# Editing a minibinder against GNAT10

The target is the chloroplastic GCN5-related N-acetyltransferase 10 (GNAT10) of Arabidopsis thaliana.

Target sequence: CASTESLTSLTQNNAAEIELKYLVSQHGWDVRRLNRDDEDEIRRVSLVQAEAFHIPLALFDDFFFMFFQAEVLSALLYKLKNSPPDRYACLVAEQTSETETLSSSSVVGVVDVTAQTESSVLRYFPGVEEYLYVSGLAVSKSQRRKKMASTLLKACDVLCYLWGFKLLALRAYEDDAAARNLYSNAGYSVVETDPLWTSTWIGRKRRVLMSKRFS

Starting minibinder, 86 residues: DPEAQALAWEALRLLSMGERKHALEKLDEAIKINPENAQVYLRYGLIIMMKGRHDEAVRAFERAVEVAPTDPLAKYALEIAKELKE

In silico complex, binder last:
Amino acid sequence: CASTESLTSLTQNNAAEIELKYLVSQHGWDVRRLNRDDEDEIRRVSLVQAEAFHIPLALFDDFFFMFFQAEVLSALLYKLKNSPPDRYACLVAEQTSETETLSSSSVVGVVDVTAQTESSVLRYFPGVEEYLYVSGLAVSKSQRRKKMASTLLKACDVLCYLWGFKLLALRAYEDDAAARNLYSNAGYSVVETDPLWTSTWIGRKRRVLMSKRFS
Amino acid sequence: DPEAQALAWEALRLLSMGERKHALEKLDEAIKINPENAQVYLRYGLIIMMKGRHDEAVRAFERAVEVAPTDPLAKYALEIAKELKE
Repeated sequence: CASTESLTSLTQNNAAEIELKYLVSQHGWDVRRLNRDDEDEIRRVSLVQAEAFHIPLALFDDFFFMFFQAEVLSALLYKLKNSPPDRYACLVAEQTSETETLSSSSVVGVVDVTAQTESSVLRYFPGVEEYLYVSGLAVSKSQRRKKMASTLLKACDVLCYLWGFKLLALRAYEDDAAARNLYSNAGYSVVETDPLWTSTWIGRKRRVLMSKRFS
Repeated sequence: DPEAQALAWEALRLLSMGERKHALEKLDEAIKINPENAQVYLRYGLIIMMKGRHDEAVRAFERAVEVAPTDPLAKYALEIAKELKE
């Protein structure tokens, strides 16, 4: 991918300025870091996250959705304020070079990347002291949602390289074949399935730990 | 109580990324440190409500109202949870 190589080269040469530039541009999608000074963008990211992870209720869903979104926004603001810029990033996806019908709310996909040292992951990787955890992958409705998600995941690879990490990790629901195929196609491999008895999710889905290692 | 507050914020971060199990674990830890934080009970109740466990959500929201009797969010969430339980 010529555009990916060009973006990677640009980010390597201008590390201090990369937060305002696209990390990956492919398949009609541009991925960059969330602009932490743009209040409207932060609110739109919180909406994308809330829509993706809200479990709708039959009644009073409007109240609980607003409640959930307010908490999601608060969590995002907290992370942005309290995380070093080379240990946390919120990545956002927007459409490449099109009529700006979405320009006022151009963000339609997001993913979080966080440096972690959790023993629940590290126990499987002797010699690794920390890794980047990929979480909160959320894409709005789009004709090309799989391509948007894969571009977001490629940007995670770029950050992994730029920040000097050798391991990416994430969790996917065991029964979500589409997500697992997406991650597998992005180079992630299954490591471990959550034990059934340790979940407060009694009667709910289990997750699989997946990882991607770099040399 | 800064430690309990940090745990509660971490729980919200985990919740916003779909990691509900881990979020509840952090909230349990926050409760052990400071059982008088209404916001922790509200967040717990929110997660439990989303999981359809209405009886447990009512109990969590009742604790939130106990701790903060004048909090309109706690009162309204409790009223709704009781209605959905039935």

All structures and binding outcomes here are computed predictions, not measurements.

## Variant 1: R20V

When R20V is applied, binding is predicted to weaken sharply. In the parent sequence, R20 on binder helix 2 rests against target I55. With valine, the binder cannot be placed reliably, so its new contacts are unknown. Valine may be too short to replace the long aliphatic stem of arginine. The edit is dropped.

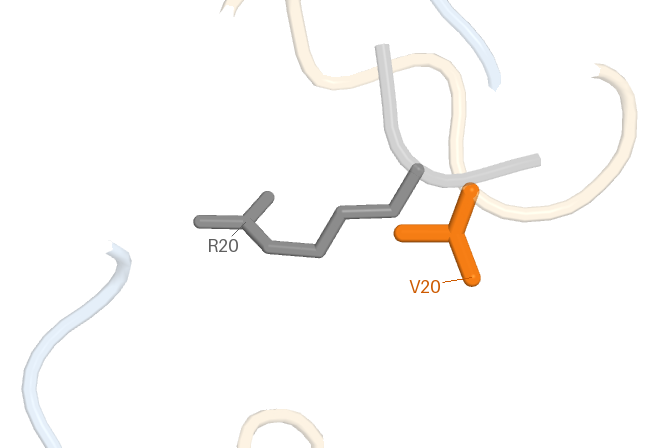
R20V, with the old binder overlaid on the new pose, the old side chain gray and the new one orange; target residues, otherwise blue, are too distant to be drawn. Only one of the repeated predictions is pictured each time, with dashes for its possible hydrogen bonds; only those that persist from model to model count as bonds in the text.

## Variant 2: R20F

The R20F variant's predicted affinity for the target increases greatly. F20 keeps the contact with target I55 and also reaches F68. Elsewhere, binder L12, L15 and M49 gain contacts with target S74, E71 and L57, respectively. Taken with valine, this suggests that hydrophobicity is not enough: the side chain must also be large enough to span I55 and F68. R20F enters the parent sequence.

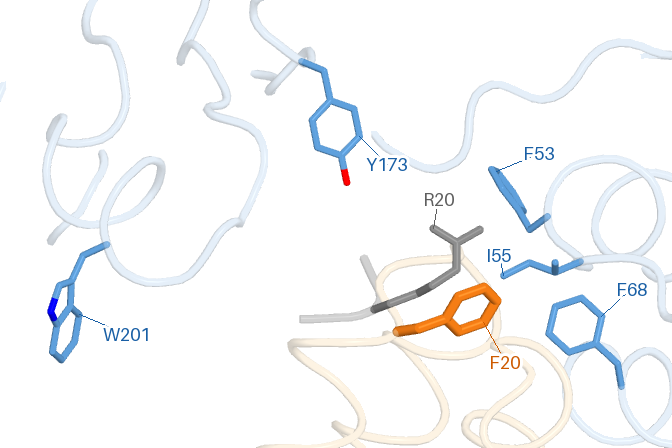
R20F among target F53, I55, F68, Y173 and W201.

## Variant 3: E19D and K21Q

The expected effect of E19D with K21Q is that binding gets neither stronger nor weaker. Binder loop residue E19 forms a salt bridge with target R207, whereas the shorter D19 only grazes R207 and Y173. On helix 2, K21 hardly meets target I202 and R204, while Q21 settles against R204. A loss and a gain may cancel. Neither edit is kept.

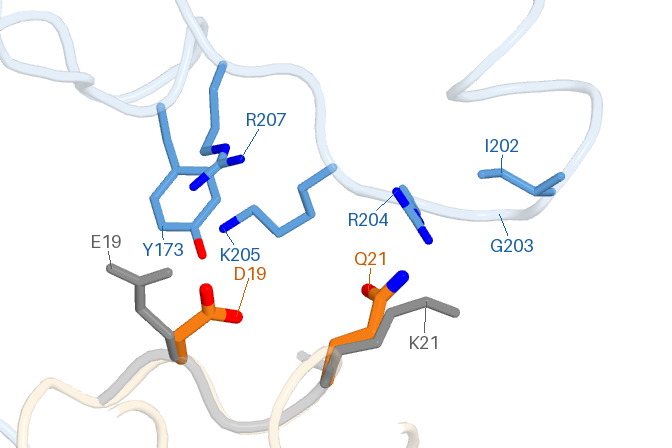
E19D and K21Q near target Y173, I202, R204 and R207.

## Variant 4: L12R and K21D

In the L12R and K21D variant, modelled binding is far weaker than in the parent sequence. L12 on binder helix 1 originally lies against target E71, S74 and A75, while K21 makes only glancing contact. No trustworthy pose emerges for the variant. Arginine may fit poorly against the target helix, although the pairing prevents assigning blame. The parent sequence stands.

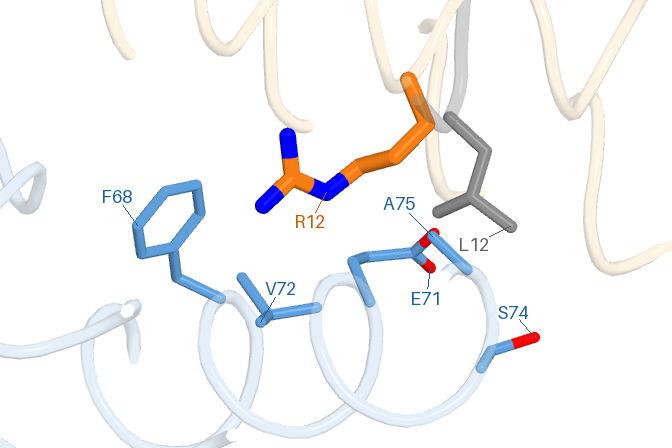
L12R beside target F68, E71, V72, S74 and A75.

## Variant 5: K21N and L42M

According to the structural model, K21N with L42M leaves binding essentially unaffected. N21 leans on target R204, as glutamine did. On binder helix 3, M42 covers target F67 just as leucine does, suggesting that either nonpolar side chain serves. Neither edit is carried forward.

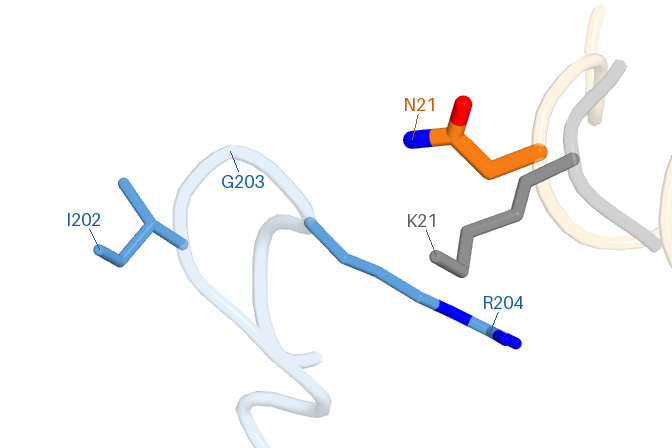
K21N next to target I202, G203 and R204.

## Variant 6: K21D and H22E

When K21D and H22E are applied, binding is predicted to strengthen slightly. D21 makes a hydrogen bond to the backbone of target K205. Its helix 2 neighbour H22 has no steady target contact, but E22 forms salt bridges with target R204 and R207 and a hydrogen bond to Y173. Acidic side chains plausibly complement this basic patch, though neither edit is tested alone. Both join the parent sequence.

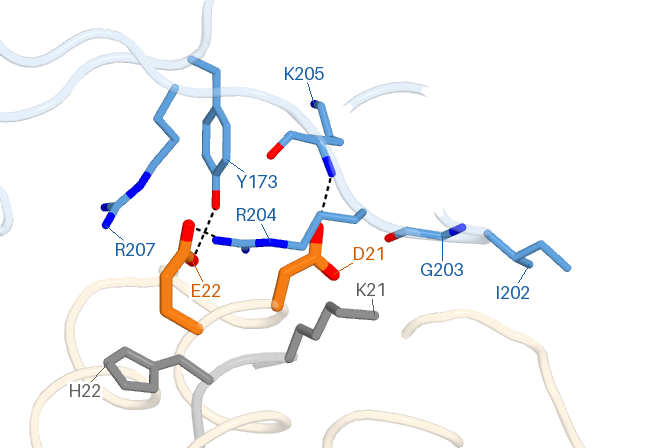
K21D and H22E with target Y173, R204, K205 and R207.

## Variant 7: D21L and E22H

The D21L and E22H variant's computed affinity falls steeply. L21 touches target I202 and R204, but its side chain cannot hydrogen-bond to the K205 backbone. H22 merely brushes the two arginines, giving up the salt bridges. Losing these polar links probably contributes, although contacts also shift along binder helices 1 and 3. The parent sequence keeps D21 and E22.

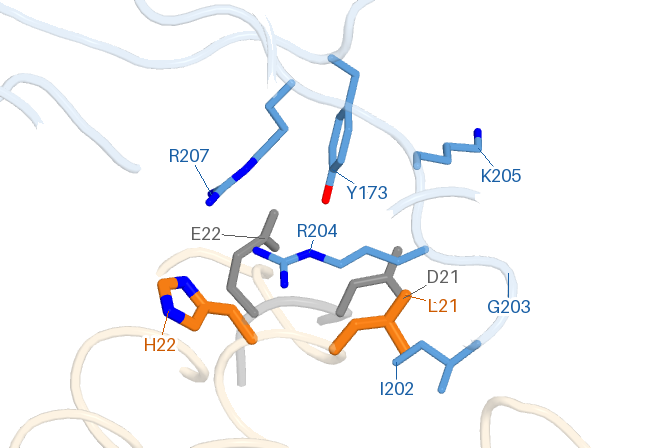
D21L and E22H with target I202, R204, K205 and R207.

## Variant 8: M50Y

The expected effect of M50Y is that binding stays about the same. On binder helix 3, both methionine and tyrosine sit against target H54, I55 and F68. Y50 adds a hydrogen bond to H54, but other contacts disappear, including the bond from binder E22 to target Y173, perhaps offsetting it. M50 stays.

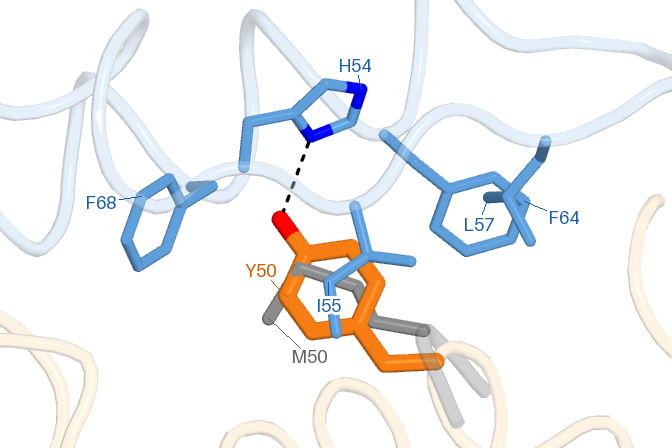
M50Y among target H54, I55, L57, F64 and F68.

## Variant 9: M17D

In the M17D variant, predicted binding is about as strong as in the parent sequence. M17, at the end of binder helix 1, contacts target D112 and G136. D17 retains G136 and hydrogen-bonds to target S135, but brings its negative charge close to D112. Repulsion may cancel the benefit of that bond. The edit is set aside.

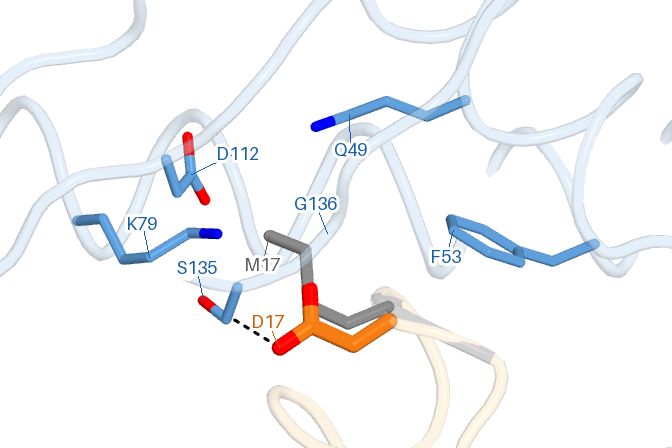
M17D near target K79, D112, S135 and G136.

## Variant 10: S16Y and E22H

According to the structural model, S16Y with E22H greatly decreases binding. In the parent sequence, the small S16 on helix 1 lies against target V72, and E22 pairs with target R204 and R207. The variant has no dependable pose to inspect. Tyrosine may crowd V72, and histidine removes a negative charge, but their shares cannot be separated. Both edits are dropped.

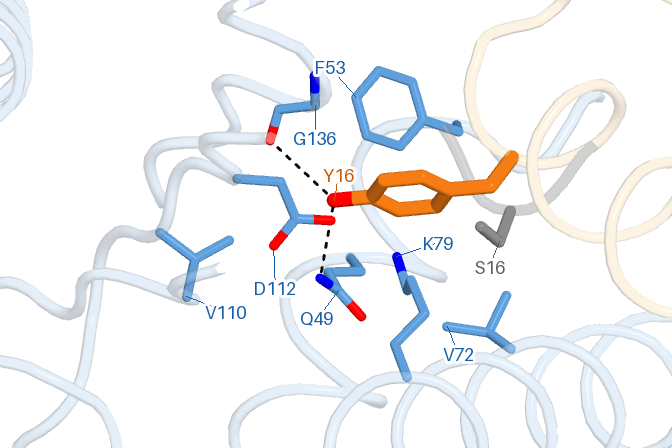
S16Y amid target Q49, F53, V72 and K79.

## Variant 11: M17T

When M17T is applied, the binder's hold is predicted to tighten slightly. T17 fits against target S135 and G136 and no longer touches D112. Nearby, binder E19 gains a hydrogen bond to target Y133 and binder D21 meets target R204, while E22 loses its bond to target Y173. A compact, neutral side chain may suit this spot by reaching S135 without aspartate's repulsion. M17T enters the parent sequence.

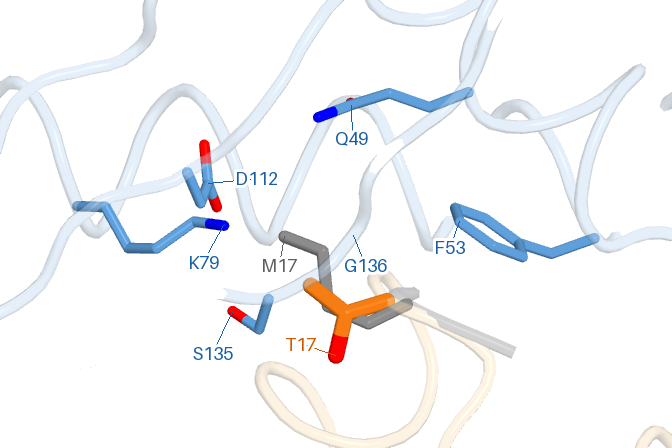
M17T near target K79, D112, S135 and G136.

## Variant 12: L42M and E83L

The L42M and E83L variant's predicted affinity is maintained. M42 again preserves the contact with target F67. On binder helix 5, E83 lies along target F60, which L83 only skims, so the added hydrophobicity seems to go unused. The parent sequence is unchanged.

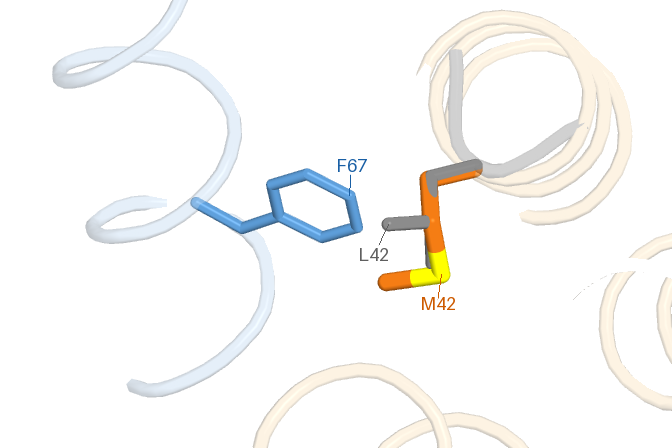
L42M beside target F67.

## Variant 13: W9V and L15W

The expected effect of W9V with L15W is that binding gets much weaker. Both sit on binder helix 1. V9 still touches target Y78, but offers less surface than tryptophan. W15 keeps leucine's contact with target F68 and adds E71, while binder F20 loses F68. The bulky ring may displace F20, though shrinking position 9 could matter as well. Neither edit is retained.

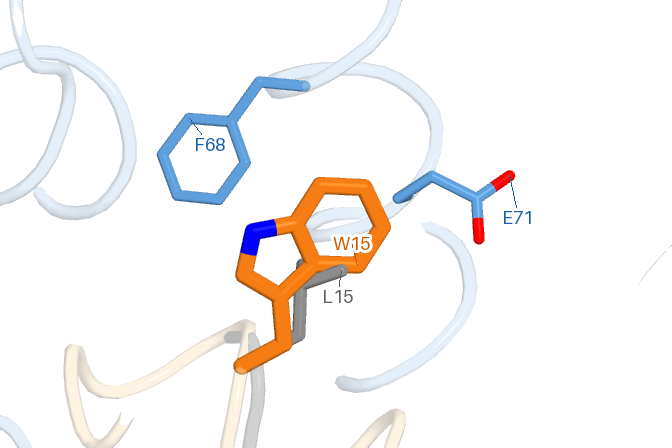
L15W beside target F68 and E71.

## Variant 14: M50W and A77L

In the M50W and A77L variant, modelled binding is weaker than in the parent sequence. W50 trades target H54 for L57 and hydrogen-bonds to the backbone of target I55. On binder helix 5, A77 touches only target F63, whereas L77 also reaches F64 and F67. However, binder F20 loses target F53 and F68, suggesting that the combined bulk disturbs the neighbouring fit. Both edits are dropped.

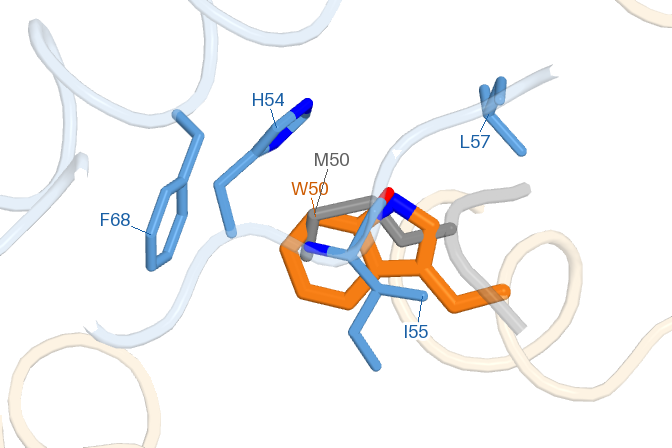
M50W among target H54, I55, L57 and F68.

## What the predictions favor

The best design carries M17T, R20F, K21D and H22E. Its interface is confidently modelled, and it is predicted to bind far better than the start.

Final sequence: DPEAQALAWEALRLLSTGEFDEALEKLDEAIKINPENAQVYLRYGLIIMMKGRHDEAVRAFERAVEVAPTDPLAKYALEIAKELKE

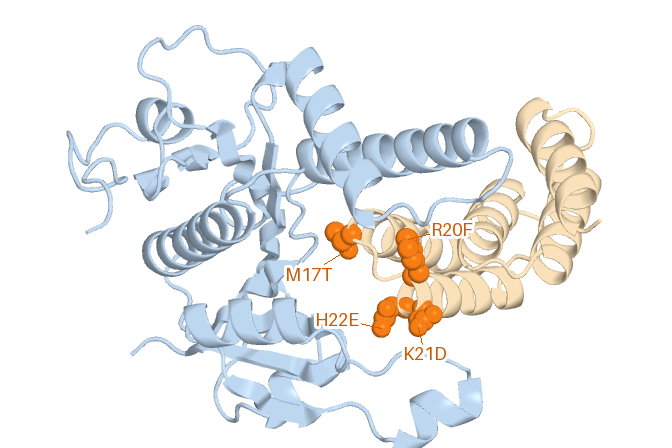
The final complex, with the target pale blue, the binder pale orange and the side chains that differ from the start as orange spheres.

The clearest preference is for a large aromatic residue at binder position 20, where phenylalanine meets target F53, I55 and F68. Around it, binder L15, L42, L46, M49, M50, L73 and I80 cover a surface rich in phenylalanines. Methionine appears tolerated at 42, and tyrosine at 50.

The predictions also favor an acidic pair at binder positions 21 and 22, facing target R204, K205 and R207, and slightly favor a small, neutral threonine at 17.

They disfavor valine at 20 and replacing the acidic pair with leucine and histidine. On the weaker evidence of paired edits, they also caution against arginine at 12, a small residue at 9, bulky rings at 15 or 16, and enlarging 50 and 77 together.